# Nanobody mutations against a DUF2218 domain-containing protein

The target is the DUF2218 domain-containing protein from Corynebacterium, possibly one domain of it.

Target sequence: MTTESTAHVITDRPGRYGKQLTSHLGRRLQSSWDAEAEHGQITFGGEEFSGGLVGEVTLTAAEGTLLLELTTEEQHVEQIESVVGRHLVGFGKKDELNVSFERSNGTAGTSYTAADAPGPKPREER

Starting nanobody, our first running best: DVQLQASGGGSVQAGGSLRLSCVASQNVSSFNVLGWYRQVPGSQRERVALIVKGKELYAGSVEGRFTISRDNAKNSIYLQMNNLKPEDSAVYYCRATRLRIYWGQGTQVTVSS

Structure prediction before any mutation:
Amino acid sequence: MTTESTAHVITDRPGRYGKQLTSHLGRRLQSSWDAEAEHGQITFGGEEFSGGLVGEVTLTAAEGTLLLELTTEEQHVEQIESVVGRHLVGFGKKDELNVSFERSNGTAGTSYTAADAPGPKPREER
Amino acid sequence: DVQLQASGGGSVQAGGSLRLSCVASQNVSSFNVLGWYRQVPGSQRERVALIVKGKELYAGSVEGRFTISRDNAKNSIYLQMNNLKPEDSAVYYCRATRLRIYWGQGTQVTVSS
Repeated sequence: MTTESTAHVITDRPGRYGKQLTSHLGRRLQSSWDAEAEHGQITFGGEEFSGGLVGEVTLTAAEGTLLLELTTEEQHVEQIESVVGRHLVGFGKKDELNVSFERSNGTAGTSYTAADAPGPKPREER
Repeated sequence: DVQLQASGGGSVQAGGSLRLSCVASQNVSSFNVLGWYRQVPGSQRERVALIVKGKELYAGSVEGRFTISRDNAKNSIYLQMNNLKPEDSAVYYCRATRLRIYWGQGTQVTVSS
């Protein structure tokens, strides 16, 4: 069953973070970024290295916000939210980014913030 | 709430043309992203064409054959599909994004060889 999940990440630098996330995940996943539109996509194609996750993430820089749009399946939505949210709060530790997802299927989306750990959290892997 | 109504699908022979329309219940200029996706049974919905900040973005498989456009006065977006191929057969969905993702109900396009 297709499920949508959306987050609006408040930031003065939405294009920077959108490009950064797209580039980082694009090392292993199909991705693209259009600098003029400040829009990108990242495709989870069921690859073994990603745990078989399937879905699309689009990233759009808007005024004061990075818009994240996940289109996926119910069984994948939480893990894709985690991948996206975890990376963004790690990139944006100085800006104290908050990523909260709202799902179309009525279940609660996940949230990622620096407020859960007052100091910056290390990225899970270096 | 936002409602999107897609129409214009049908059956055509390869090489033919169709024009899809999508009417929004709200001003289309208020959305961050407008566009068309398509889906064949058993597959993920795939991006076909988007309008983002006035720029038209196309999937490589349709570039040069499809044109997305917007008419703010009619609260509509369109997809002009030319030189259709059997591989273009799918349900086409219009999509708009502001606070969340909004989908139209879809319109079937069938291209026979």

Every structure here, and every rise, fall or absence of change in binding, is a computational estimate, not a measurement.

## p.Leu57Phe + p.Thr97Ser

p.Leu57Phe + p.Thr97Ser against the running best: predicted better. Position 57 sits in CDR2, where the binder's Leu57 rests on the target's Asp34 and His39. Phe57 keeps both neighbors and adds the target's Ala37. In CDR3, Thr97 packs against the target's Leu67 and Glu69 and hydrogen-bonds to Glu69; Ser97 is left with only marginal contact there. The gain may come from the larger aromatic side chain covering more surface at 57, but the two mutations arrive together, so neither earns the credit alone. Both carry forward.

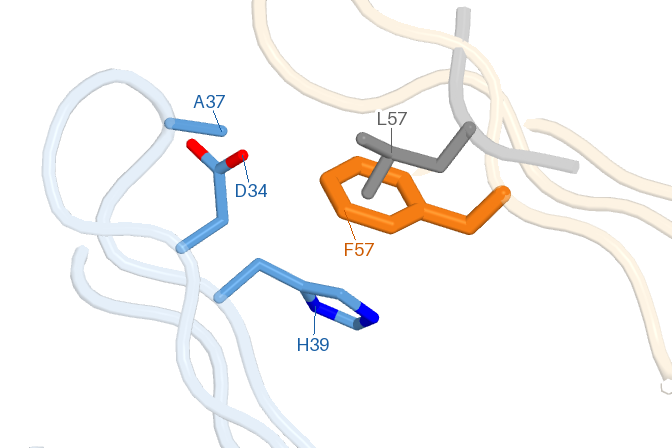
Close-up of p.Leu57Phe, with the old side chain in gray, the new one in orange and the target's Asp34, Ala37 and His39 in blue. These views use one predicted model apiece and draw its polar contacts as dashes; the text goes by what most predictions agree on, which may be fewer bonds.

## p.Phe57Asn + p.Leu99Val

The p.Phe57Asn + p.Leu99Val variant, set against the running best, is predicted to be a far weaker binder of the target. Phe57 has been covering the target's Asp34, Ala37 and His39, while in CDR3 the backbone of Leu99 hydrogen-bonds to the target's His8. With both mutations in, the model no longer settles on a trustworthy placement, so there are no new contacts to read. A likely contributor is Asn57, a smaller, polar side chain where a large nonpolar one had been. Val99 is a milder swap, but it isn't tested alone. The running best stays put.

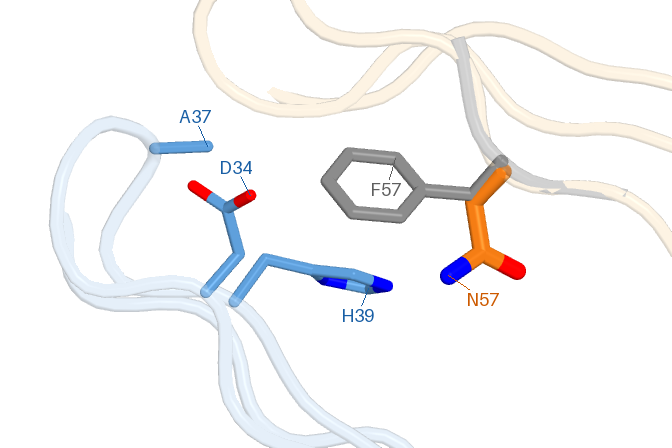
Close-up of p.Phe57Asn, laid onto the earlier design's pose, with the target's Asp34, Ala37 and His39.

## p.Phe57Asn + p.Ile101Lys

Grafting p.Phe57Asn + p.Ile101Lys onto the running best is predicted to loosen its grip on the target severely. The same Asn57 is back, now with a CDR3 partner. Ile101 lies against the target's Glu69, and Lys101 would bring a positive charge near that acid, which sounds attractive on paper. Yet the predicted complex again has no dependable arrangement. My inference is that losing the nonpolar surface of Phe57 hurts here too, though the pair can't be split. Neither mutation is kept.

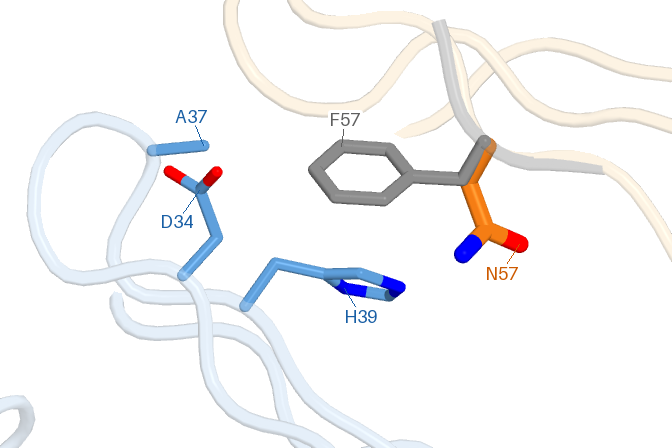
Close-up of p.Phe57Asn, laid onto the earlier design's pose, with the target's Asp34, Ala37 and His39.

## p.Phe57Leu + p.Arg98Phe

Taken together, p.Phe57Leu + p.Arg98Phe appears, in the predictions, to favor binding. Position 57 returns to its original leucine, which holds the target's Asp34 and His39 and gives up Ala37. In CDR3, Arg98 only grazes the target's His8 and Leu67, and Phe98 does little more than graze His8.

The bigger changes are elsewhere. The binder's Asn32 now packs against the target's Leu67, Tyr37 packs against Glu56, and the Gln44 side chain hydrogen-bonds to the backbone of the target's Phe44. In exchange, Arg47 loses its salt bridge with Glu56, Gln44 leaves Thr72, and Trp103 no longer packs on Glu4. The gain may reflect this resettling rather than any direct contact from Phe98, but the contacts don't prove it. Leu57 and Phe98 carry forward.

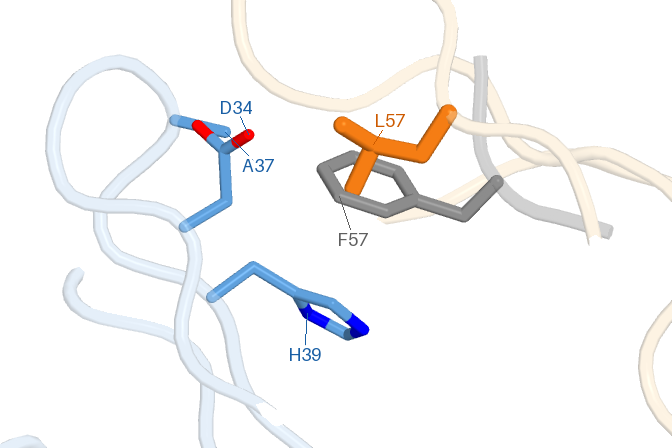
Close-up of p.Phe57Leu, with the target's Asp34, Ala37 and His39.

## p.Asn32Gly + p.Phe98Leu

I'd call p.Asn32Gly + p.Phe98Leu a heavy loser for binding the target, as far as the predictions go. Asn32, in CDR1, packs against the target's Leu67; Gly32 has no side chain to do that, and its contact disappears. Leu98 touches the target's His8 and Leu67 only lightly, much as Phe98 brushes His8. The missing side chain at 32 is the most visible loss, though one lost contact seems small beside so large a drop. The running best keeps Asn32 and Phe98.

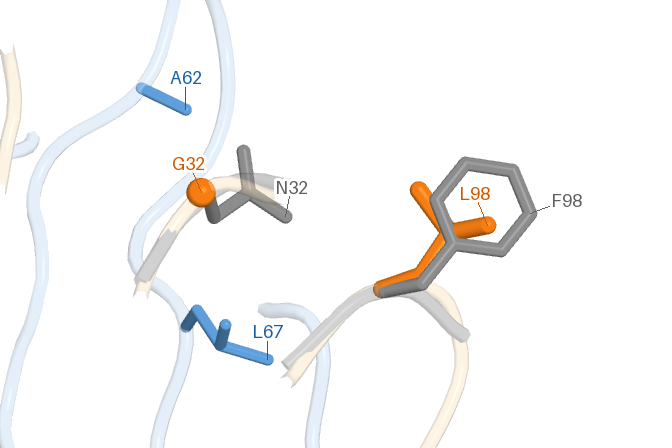
Close-up of p.Asn32Gly and p.Phe98Leu, with the target's Ala62 and Leu67.

## p.Val33Gln + p.Val52Thr

The predicted effect of p.Val33Gln + p.Val52Thr on binding is strongly negative. Val33 in CDR1 packs on the target's His39 and Thr60, and Val52 in CDR2 packs on Ala37 and His39. These two small nonpolar side chains share His39. Gln33 and Thr52 are both more polar, and the model can't place the resulting variant with any confidence. The simplest inference is that this patch prefers nonpolar contact, without telling us which valine matters more. Both valines remain.

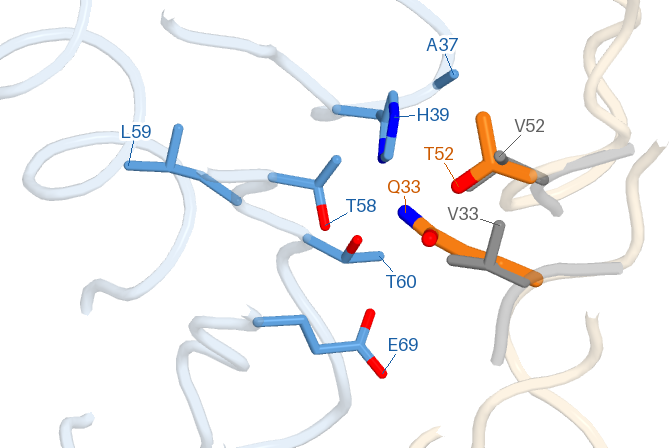
Close-up of p.Val33Gln and p.Val52Thr, laid onto the earlier design's pose, with target residues including Ala37, His39 and Thr60.

## p.Arg95Tyr + p.Leu99Gln

p.Arg95Tyr + p.Leu99Gln against the running best: predicted far worse. Arg95, in CDR3, forms a salt bridge with the target's Glu69. Tyr95 has no positive charge, so it cannot replace that pairing. Next door, Leu99 contributes a hydrogen bond from its backbone to His8, which a new side chain would affect only indirectly. The binding pose becomes unreliable, and the lost charge at 95 is a plausible reason. The running best is unchanged.

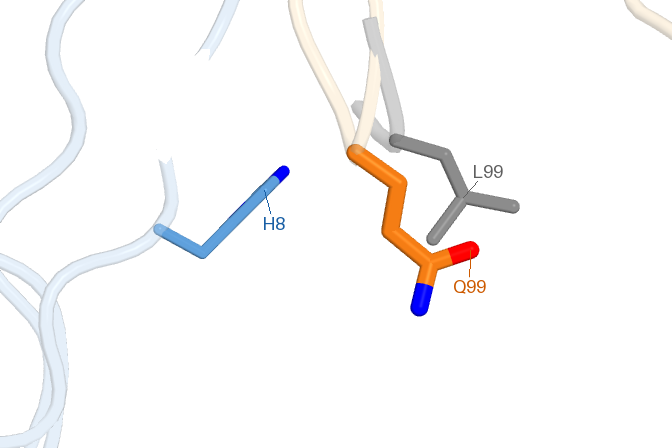
Close-up of p.Leu99Gln, laid onto the earlier design's pose, with the target's His8.

## p.Lys55His + p.Arg95His

The p.Lys55His + p.Arg95His variant, set against the running best, is predicted to be a far weaker binder of the target. Here the contacts can be read. Lys55 in CDR2 makes salt bridges with the target's Asp34 and Glu36; His55 merely packs on Glu36 and Ala37. Arg95 loses its salt bridge too, and His95 just skims Glu69. Trp103 regains packing on Glu4, but Asn32 lets go of Leu67 and Tyr37 lets go of Glu56. Histidine is mostly uncharged at neutral pH, so weaker charge pairing probably explains much of the fall. Lys55 and Arg95 stay.

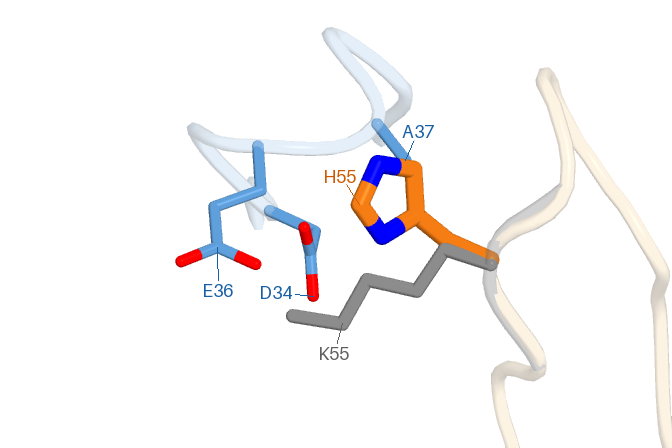
Close-up of p.Lys55His, with the target's Asp34, Glu36 and Ala37.

## p.Val52Tyr + p.Ser97His

Grafting p.Val52Tyr + p.Ser97His onto the running best is predicted to loosen its grip on the target badly. Val52 fits against the target's Ala37 and His39, and Ser97 now hydrogen-bonds to Glu69, a contact it lacked when it first came in. Both replacements are much bulkier, and no credible pose comes out. Crowding is a reasonable guess, particularly for Tyr52, but the pair leaves it unproven. Val52 and Ser97 are retained.

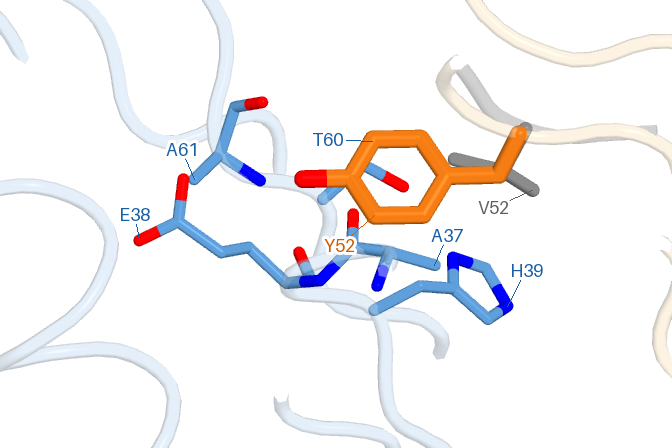
Close-up of p.Val52Tyr, laid onto the earlier design's pose, with target residues including Ala37, His39 and Thr60.

## p.Leu50Ser + p.Leu99Asn

Taken together, p.Leu50Ser + p.Leu99Asn appears, by prediction, to favor binding. Leu50 in CDR2 packs on the target's His39, and Ser50 has no lasting contact with the target at all. At 99, the backbone hydrogen bond to His8 survives the change from leucine to asparagine. So we see one contact lost, one preserved, and a better prediction; the contacts don't explain the gain. What they do suggest is that Leu50 is dispensable in this setting. Ser50 and Asn99 join the running best.

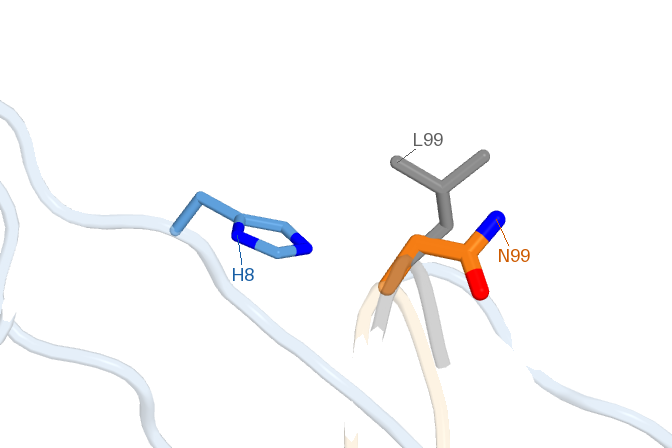
Close-up of p.Leu99Asn, with the target's His8.

## p.Ser97Thr + p.Phe98Glu

I'd call p.Ser97Thr + p.Phe98Glu a loser for binding the target, again on prediction alone. This drop is plain rather than drastic. Ser97 hydrogen-bonds to the target's Glu69; Thr97 packs against that residue without the hydrogen bond. Glu98, like Phe98, only brushes His8 and Leu67. A new negative charge beside a target surface rich in acids may be part of the cost, but the lost hydrogen bond could matter as well. Ser97 and Phe98 hold their places.

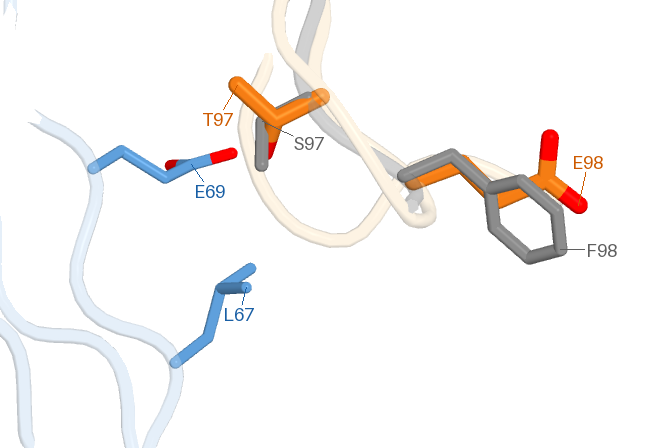
Close-up of p.Ser97Thr and p.Phe98Glu, with the target's Leu67 and Glu69.

## p.Leu57Arg + p.Arg95Glu

The predicted effect of p.Leu57Arg + p.Arg95Glu on binding is strongly negative. Leu57 packs on the target's Asp34 and His39. Arg95 holds its salt bridge with Glu69 and now hydrogen-bonds to Thr58 as well. Glu95 would turn the attraction to Glu69 into repulsion between like charges, which is the likeliest trouble here. Arg57 might have been expected to suit nearby Asp34, yet the variant has no pose we can trust. Nothing carries forward.

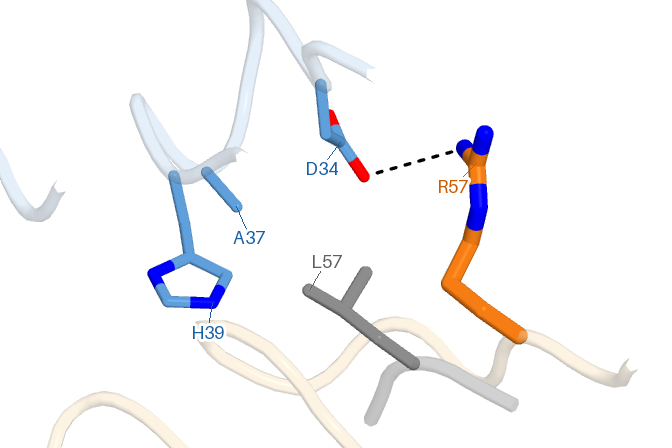
Close-up of p.Leu57Arg, with the target's Asp34, Ala37 and His39.

## p.Leu57Asn + p.Ile101His

p.Leu57Asn + p.Ile101His against the running best: predicted far worse. Leu57 covers the target's Asp34 and His39, and Ile101 at the end of CDR3 packs on Glu4 and Glu69. Each nonpolar side chain gives way to a more polar one, and the predicted placement falls apart. Loss of nonpolar contact is a fair inference, with the two positions inseparable. Leu57 and Ile101 stay.

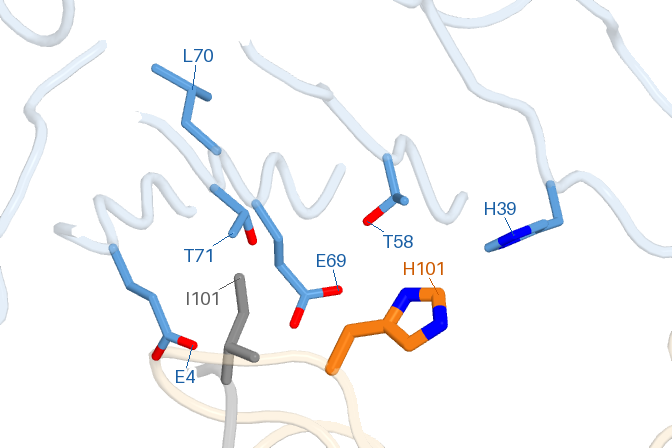
Close-up of p.Ile101His, with target residues including Glu4, Glu69 and Thr71.

## p.Ser97Asp + p.Asn99Ser

The p.Ser97Asp + p.Asn99Ser variant, set against the running best, is predicted to be a far weaker binder of the target. Ser99 keeps the backbone hydrogen bond to His8. Asp97, however, sits against the target's Glu69, where serine had offered a hydrogen bond. Two negative charges side by side should repel, and that probably drives much of the loss. Gln44 also drops its hydrogen bond to the backbone of the target's Phe44. The running best keeps Ser97 and Asn99.

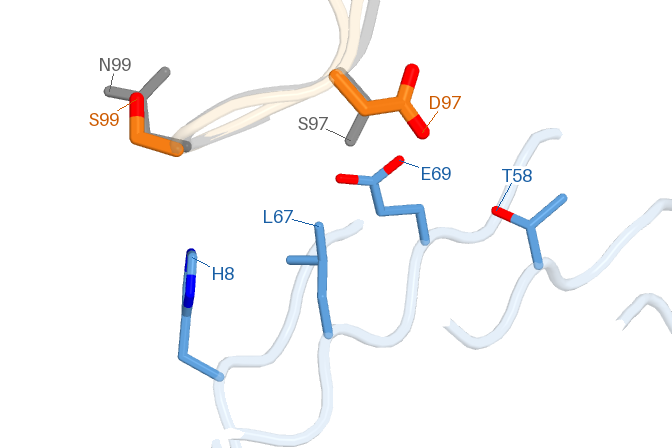
Close-up of p.Ser97Asp and p.Asn99Ser, with target residues including His8, Leu67 and Glu69.

## p.Leu57Ile + p.Ile101Arg

Grafting p.Leu57Ile + p.Ile101Arg onto the running best is predicted to loosen its grip on the target drastically. Ile57 is as nonpolar as the leucine it replaces, and Arg101 would bring a positive charge toward the target's Glu4 and Glu69. Simple chemistry doesn't foretell a collapse, but the model finds no convincing pose. The contacts leave this one unexplained. Both original residues remain.

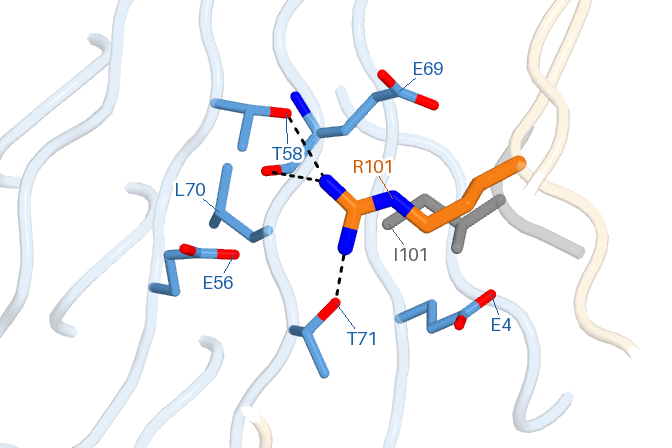
Close-up of p.Ile101Arg, with target residues including Glu4, Glu56 and Glu69.

## p.Lys53Asn + p.Leu57Tyr

Taken together, p.Lys53Asn + p.Leu57Tyr appears, in the predictions, to disfavor binding strongly. Lys53 in CDR2 forms a salt bridge with the target's Glu38, and its side chain hydrogen-bonds to the backbone of Ala61. Asn53 carries no charge, so the salt bridge cannot survive, which is a likely source of harm. Tyr57 is aromatic, like the phenylalanine once accepted there, but it adds a polar group. With the pose uncertain, its share can't be judged. Lys53 and Leu57 stay.

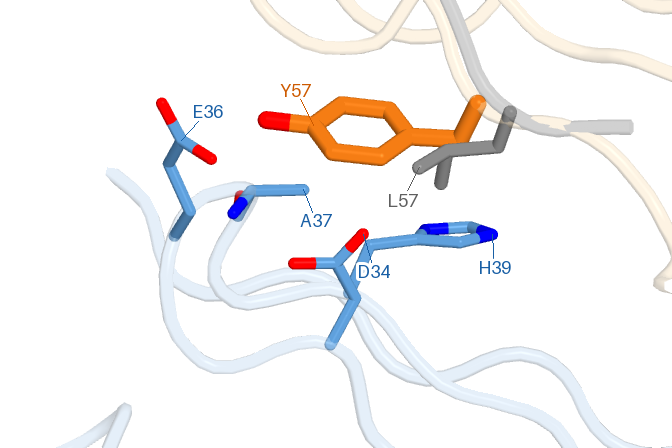
Close-up of p.Leu57Tyr, with the target's Asp34, Glu36, Ala37 and His39.

## p.Leu57Asn + p.Asn99Phe

I'd call p.Leu57Asn + p.Asn99Phe a heavy loser for binding the target, computationally speaking. Asn57 again replaces a nonpolar side chain that rests on the target's Asp34 and His39. At 99, the large aromatic Phe takes over from the asparagine whose backbone bonds to His8. The model offers no reliable interface. Asn57 is a plausible culprit, since it has been present in every variant like this one that fell just as hard, but Phe99 may contribute. Neither is adopted.

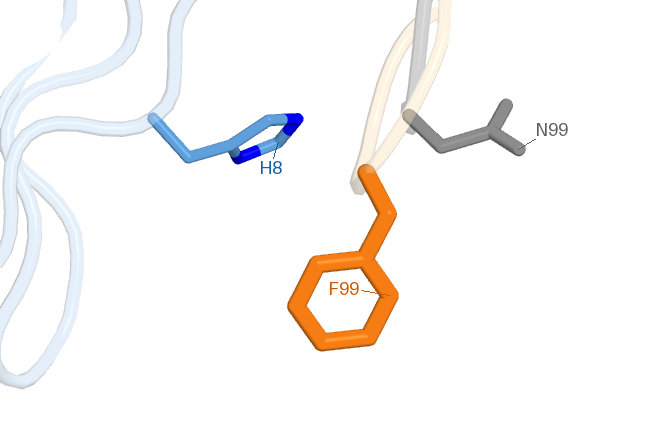
Close-up of p.Asn99Phe, with the target's His8.

## p.Phe98Tyr + p.Arg100Phe

The predicted effect of p.Phe98Tyr + p.Arg100Phe on binding is strongly negative. Tyr98 still only skims the target's His8 and Leu67. Arg100 lightly touches Thr6 and Glu69, whereas Phe100 packs on the target's Glu102. Meanwhile Arg95 loses its hydrogen bond to Thr58. Removing a positive charge from near Glu69 may well hurt, though Tyr98 can't be cleared. The running best keeps Phe98 and Arg100.

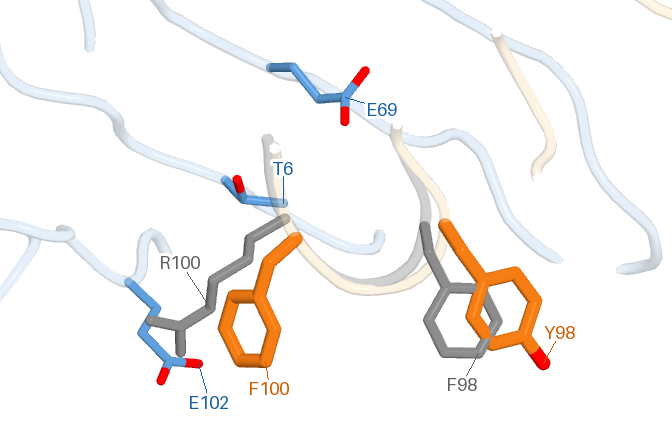
Close-up of p.Arg100Phe and p.Phe98Tyr, with the target's Thr6, Glu69 and Glu102.

## The overall best

The overall best is the variant that took in p.Leu50Ser + p.Leu99Asn. Compared with the start, it carries p.Leu50Ser, p.Thr97Ser, p.Arg98Phe and p.Leu99Asn, with Leu57 back in place. It is predicted to bind far better than the start, through a confidently modelled interface. Whether it truly binds is unknown.

Final nanobody: DVQLQASGGGSVQAGGSLRLSCVASQNVSSFNVLGWYRQVPGSQRERVASIVKGKELYAGSVEGRFTISRDNAKNSIYLQMNNLKPEDSAVYYCRASFNRIYWGQGTQVTVSS

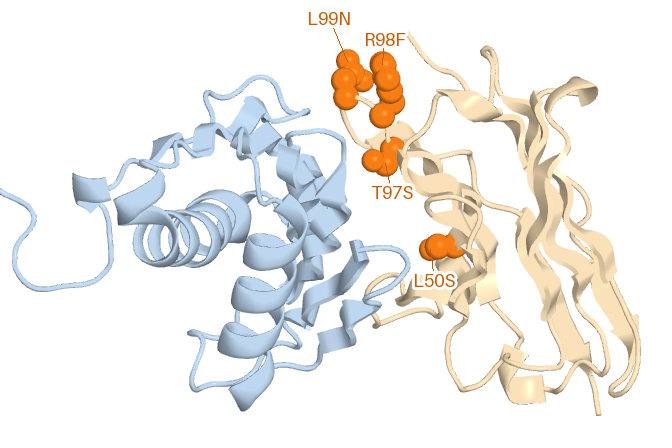
The whole final complex, with the target in pale blue, the binder in pale orange and the side chains that differ from the start as orange spheres.

## What this target wants from a binder

The predictions favor a positively charged binder face against an acidic target. Lys53 pairs with the target's Glu38, Lys55 with Asp34 and Glu36, and Arg95 with Glu69. Every variant that removes one of these charges is predicted far worse, though always alongside a second mutation.

Between those charges, the predictions favor nonpolar side chains. Val33 and Val52 meet around His39, and more polar or bulkier replacements fare badly in their pairs. At 57, leucine and phenylalanine both appear in improved variants; asparagine fails with each partner tried, while arginine, isoleucine and tyrosine each fail in a single pair. Ile101 packs on Glu4 and Glu69, and lysine, histidine and arginine all fail there, but always with a change at 57.

Position 97 favors a small, uncharged serine near Glu69, and an acid there looks like a poor choice. Position 99 works through its backbone, and asparagine is accepted, yet a kept hydrogen bond to His8 doesn't rescue a variant. Phe98 belongs to the best design despite touching little, so its role stays open. Leu50 seems replaceable by serine.

The general advice the predictions support is to keep the basic residues, keep nonpolar cover around His39, and avoid adding acids near Glu69.